Side-chain substitutions in a minibinder against a Sulfitobacter PepSY domain-containing protein

A phenylalanine stands out on this target, a PepSY domain-containing protein from Sulfitobacter. It lies in a loop just past a leucine-bearing helix, near strands rich in glutamate and aspartate.

Target sequence: MPHKFTALAASLLIAPTALFAQETAPEAERVSMSQAIKAAQSSIDGGVLEAEIETEGDALVYEIDLVRGEAVYEVTVNAATGEVISQSEEQLTSFLSGLFQEDELRAAGTSRDVLMKALAELEGQDGTRIEELSLDDEDDRMVYEVELTDATGEREVLIDASTGEITQDD

The starting binder was an 86-residue minibinder with four helices.

Starting sequence: MTEIERGKLRLAKLGEGLPPEKHGELGKRLIAAYDRAVASGDVTVKELTDEYVEIFKETFPDATFPYVLLFRMIMRRLLNAIAKEQ

All structures and outcomes here were computed, and experiments might show something different. Each trial made one substitution in the binder and was compared with the best design so far.

1. With H to F at position 23, the complex was predicted to form about as readily as before. In the binder's second helix, H23 had rested against target F5, whereas the phenylalanine found no lasting partner. The old contact apparently contributed little, and H23 was kept.

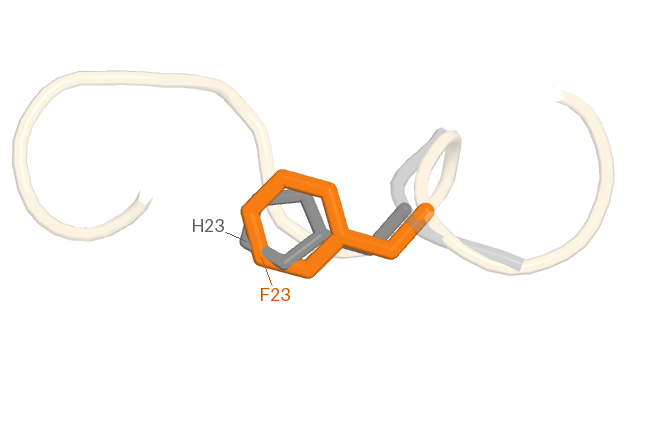
H to F at position 23, with the old side chain gray and the new one orange; target residues, blue in other close-ups, are too distant to be drawn. Each close-up shows one of several predicted models, with close polar atoms joined by dashes; the description keeps to bonds found in a majority of the models.

2. The variant with Q to I at position 86 had a predicted grip neither tighter nor looser than before. The binder's terminal glutamine had touched target T17, A18 and L19 and hydrogen-bonded to the A18 backbone. Isoleucine maintained none of this, which suggested that these contacts were dispensable. The starting design stayed.

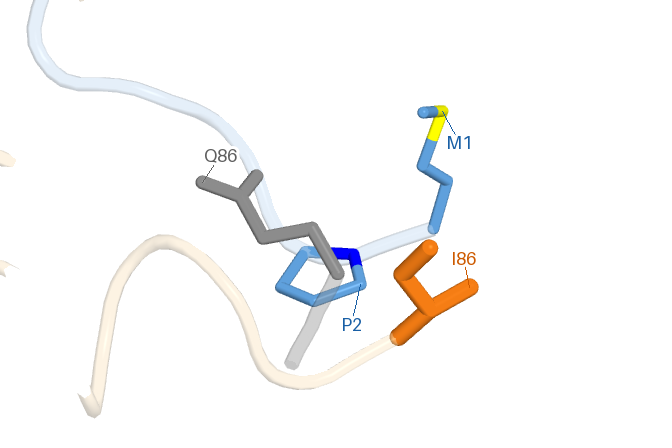
Q to I at position 86, with target M1 and P2.

3. The computed outcome of R to K at position 10 was no real change in binding. From the first helix, R10 had formed salt bridges with target E104 and D136 and a hydrogen bond to the backbone of target L99. Lysine, with fewer hydrogen-bond donors, kept only the E104 bridge. A positive charge may have been sufficient here, and R10 was retained.

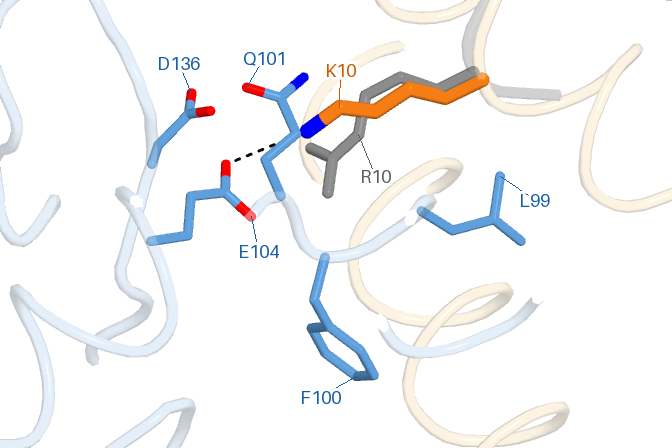
R to K at position 10, with target L99, F100, Q101, E104 and D136.

4. L to P at position 69 seemed, in the prediction, to hurt binding severely. In the fourth helix, L69 had packed against target E50, D65 and F100, the loop phenylalanine. The variant could not be placed reliably on the target and was discarded. Proline lacks the backbone hydrogen that a helix needs, so it may have distorted the helix as well as removing leucine's packing.

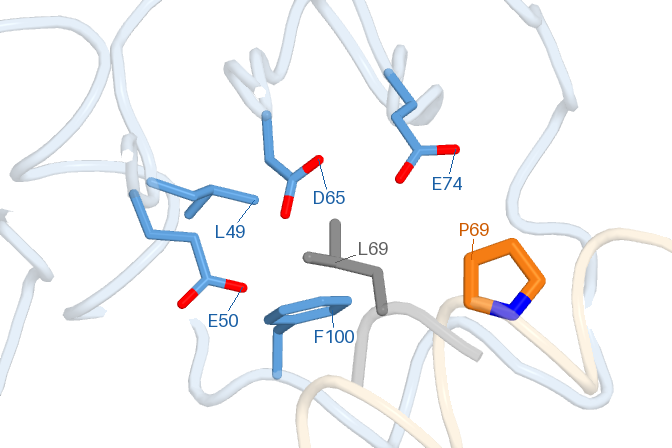
L to P at position 69, with target E50, D65 and F100.

5. After R to L at position 72, the complex was expected to form as readily as before. R72, in the fourth helix, had made a salt bridge with target E50, which leucine only grazed. Binder R76 gained a bridge to target E52, perhaps offsetting the loss. The substitution was not carried forward.

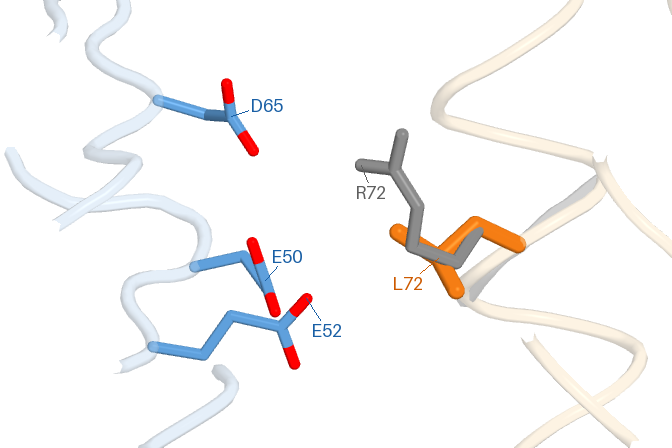
R to L at position 72, with target E50, E52 and D65.

6. P to L at position 66 gave a far tighter predicted grip. Near the start of the fourth helix, proline had touched target V72, E90, L92 and L96. Leucine exchanged L92 for F100, and its longer nonpolar side chain probably filled this largely hydrophobic patch better. Binder T64 also gained a hydrogen bond to target E90, and binder K46 a salt bridge to target E132, although other contacts were lost, including the bridge from binder R10 to target E104. This variant became the best design so far.

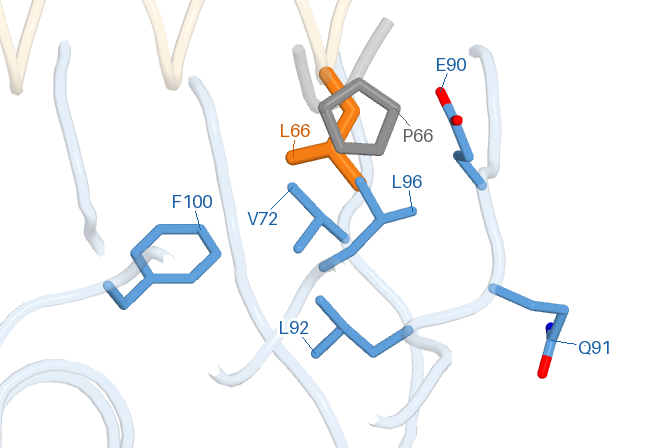
P to L at position 66, with target V72, E90, L92, L96 and F100.

7. The modelled outcome of L to W at position 66 was a large loss of binding. Leucine had fitted among target V72, E90, L96 and F100, but with tryptophan no dependable binding arrangement emerged. Its rigid double ring was probably too large for the space, and L66 stayed.

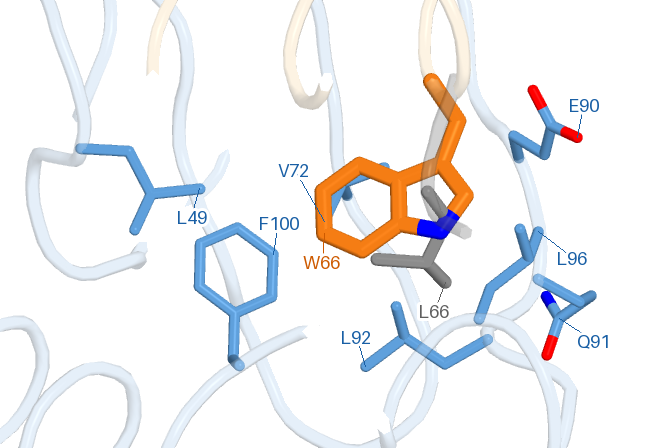
L to W at position 66, with target V72, E90, L96 and F100.

8. F to I at position 65 appeared to hurt predicted binding greatly. In the best design so far, this fourth-helix ring lay across target strand residues V72, Y73, E74, S88, E89 and E90. Isoleucine reached only E74, and the binder shifted. A short, branched side chain apparently could not replace a broad aromatic face, so F65 was kept.

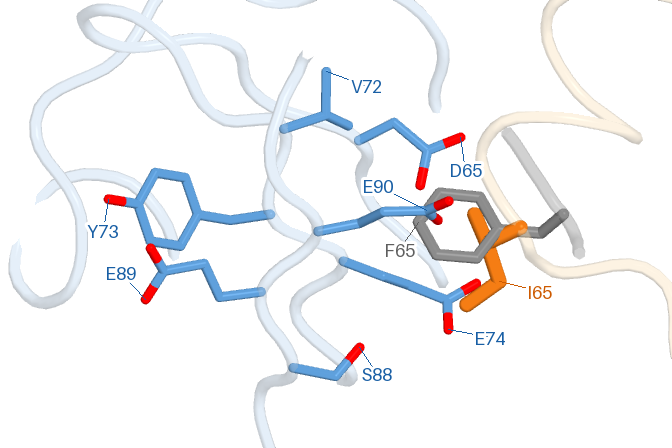
F to I at position 65, with target V72, Y73, E74, S88, E89 and E90.

9. With Y in place of F at position 65, the complex was predicted to form less readily. Tyrosine made a hydrogen bond to target D65 but retained only E74 from the old packing surface. Accommodating the hydroxyl may have drawn the ring off the strands, at a cost that the new bond did not repay. The loss was milder than with isoleucine, but F65 again remained.

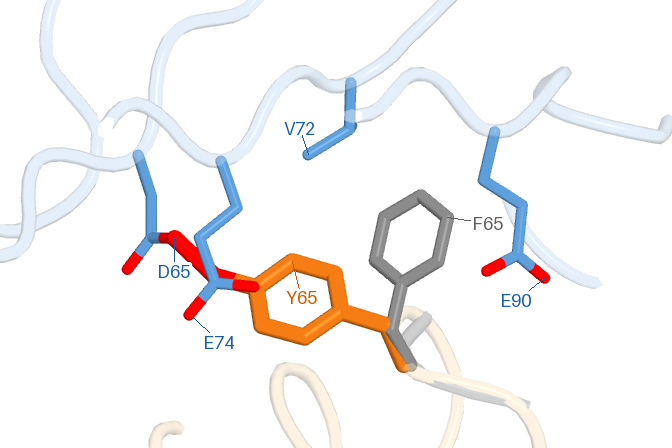
F to Y at position 65, with target D65, V72, E74 and E90.

10. The modelled grip after L to N at position 69 was far looser. Leucine had lain against target E50 and D65, while the asparagine variant had no trustworthy placement and was set aside. Acidic side chains have carbon stems as well as charged tips, and leucine probably covered those stems better than a small polar amide could. Asparagine's weaker preference for helices may also have contributed.

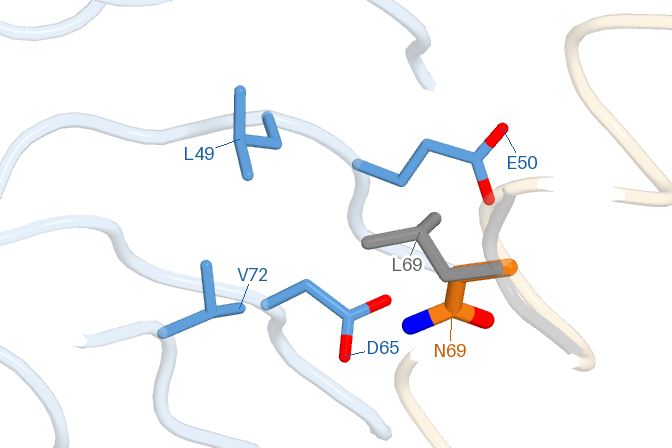
L to N at position 69, with target L49, E50, D65 and V72.

11. The predicted outcome of R to K at position 72 was a gain in binding. Arginine had paired only with target E50. As the binder shifted, lysine kept that partner and added salt bridges to target E52 and E132. Since leucine had earlier matched arginine, the benefit probably came from how the compact ammonium group sat among the carboxylates, more than from charge alone. K72 joined L66 in the best design so far.

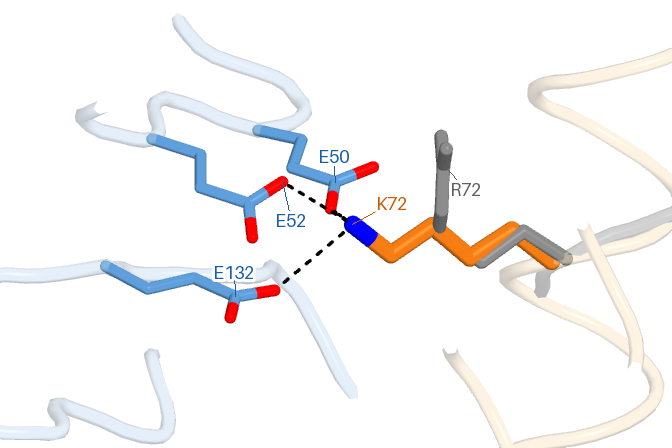
R to K at position 72, with target E50, E52 and E132.

12. F to E at position 65 seemed very damaging to computed binding. The ring's packing across the strands disappeared, the new carboxylate lay near target E74, and the binder moved. Charge repulsion probably compounded the loss of the aromatic surface. The substitution was rejected.

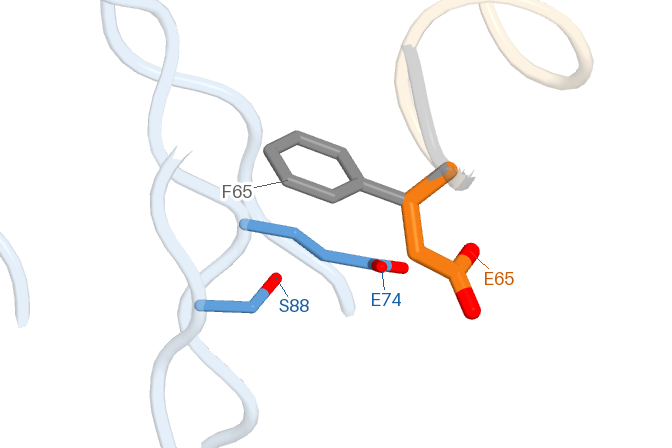
F to E at position 65, with target E74 and S88.

13. After L to V at position 66, the complex was expected to form less readily. Valine still touched target V72, E90, L96 and F100 and preserved the backbone hydrogen bond to E90, so its own contacts did not explain the loss. The binder did shift, and its R10 and R77 lost contact with target Q101. Valine's shorter reach or lower helix preference may have been responsible, and L66 was retained.

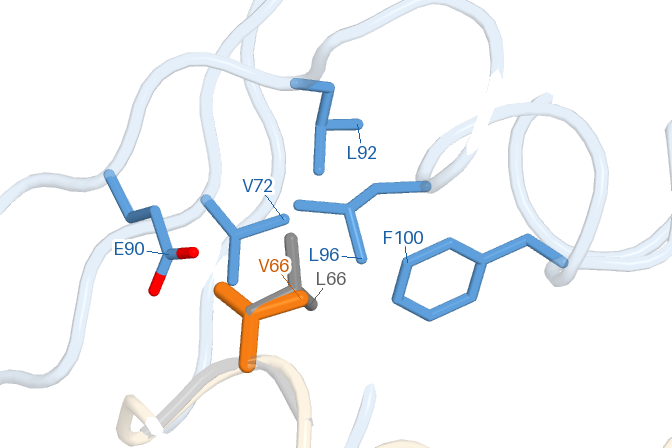
L to V at position 66, with target V72, E90, L96 and F100.

14. The variant with R to Q at position 77 had a tighter predicted grip. R77, in the fourth helix, had touched target Q101 and formed salt bridges with target E104 and D136, whereas glutamine simply rested against D136. Among other rearrangements, binder R10 regained its bridge to target E104, and binder R6 replaced it in hydrogen-bonding to target Q101. One possible reading was that R77 and R10 had competed for the same acidic partner. Q77 was carried forward with L66 and K72.

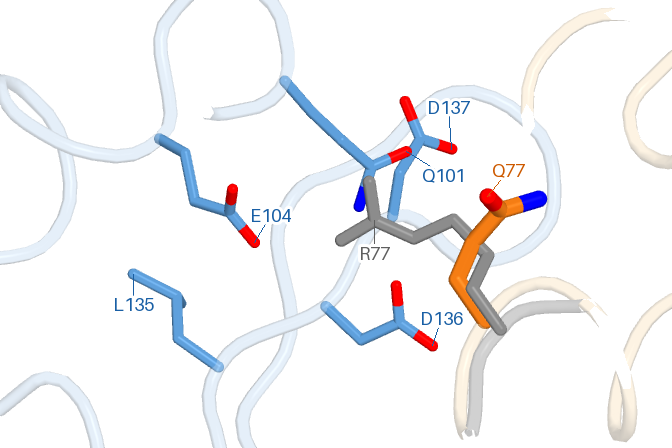
R to Q at position 77, with target Q101, E104 and D136.

15. The computed outcome of L to Y at position 69 was a large loss of binding. Tyrosine kept target E50, left D65, reached L49 and F100, and hydrogen-bonded to E104. The binder shifted, however, and its R6 and R10 lost their respective links to target Q101 and E104. The larger ring probably made its contacts at the expense of the surrounding fit, so L69 stayed.

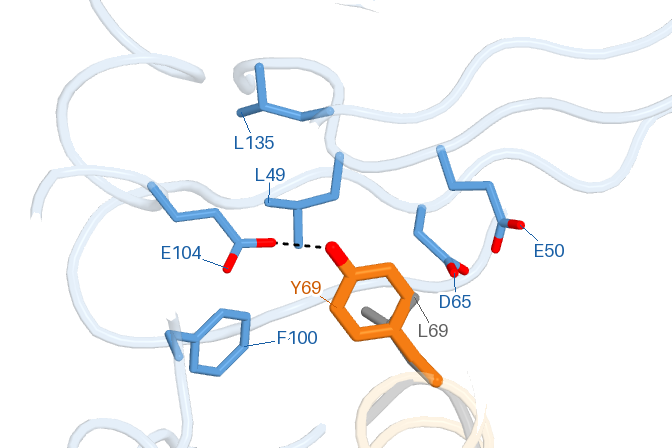
L to Y at position 69, with target L49, E50, D65, F100 and E104.

16. K to A at position 13 seemed not to matter for predicted binding. In the first helix, lysine had leaned on target L99, while alanine only brushed target F95 and L99. The binder settled differently, with its L66 again touching target F100. The lysine contact was apparently minor or easily compensated, and the substitution was not adopted.

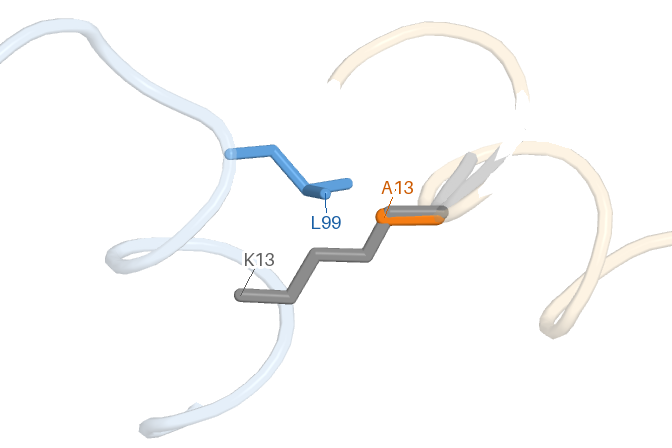
K to A at position 13, with target L99.

17. With K to Y at position 72, the complex was predicted to form far less readily. Lysine's salt bridges to target E50, E52 and E132 vanished, tyrosine made no persistent contact, and the binder moved. Lost charge was probably only part of the cause, since leucine had been tolerated in place of arginine in the starting design. The bulky ring may also have fitted poorly beside the acidic cluster, and K72 was kept.

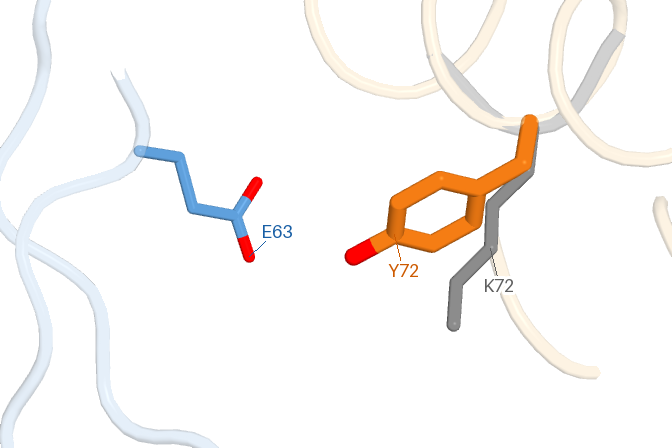
K to Y at position 72, with target E63.

The best design overall was that of trial 14, which combined P to L at position 66, R to K at position 72 and R to Q at position 77. It ranked far above the start in predicted binding, and its interface was modelled with confidence.

Final sequence: MTEIERGKLRLAKLGEGLPPEKHGELGKRLIAAYDRAVASGDVTVKELTDEYVEIFKETFPDATFLYVLLFKMIMRQLLNAIAKEQ

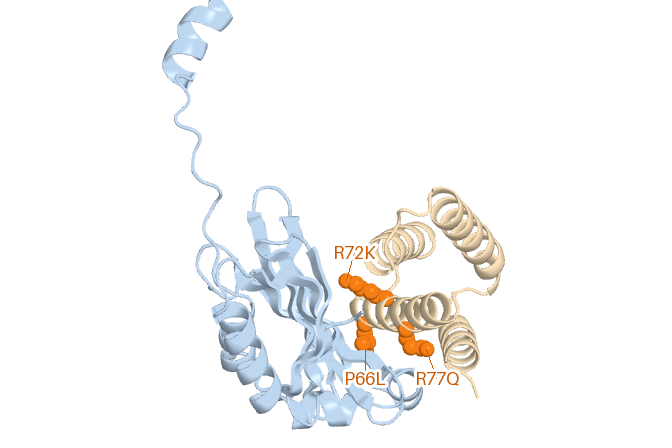
The final complex, with the target pale blue, the binder pale orange and the side chains that differ from the start as orange spheres.

Against this target, the predictions favored an interface carried by the binder's fourth helix, with closely sized nonpolar side chains. Position 65 did best with phenylalanine spread across the target strands around V72 and E90, while isoleucine, glutamate and even tyrosine fell short. Position 66 favored leucine against target V72, E90 and L96, over proline, valine or tryptophan. Position 69 also favored leucine, against target E50 and D65, with proline, asparagine and tyrosine all strongly disfavored.

Around that core, the predictions favored well-placed charge. Lysine at position 72 reached target E50, E52 and E132, and tyrosine was the residue to avoid there. At position 77, neutral glutamate was preferred to arginine despite the acidic surroundings. The substitutions tried at binder positions 10, 13, 23 and 86 made little predicted difference. The favored binder therefore presented F65, L66 and L69 for packing, K72 to the acidic cluster and Q77 beside target D136.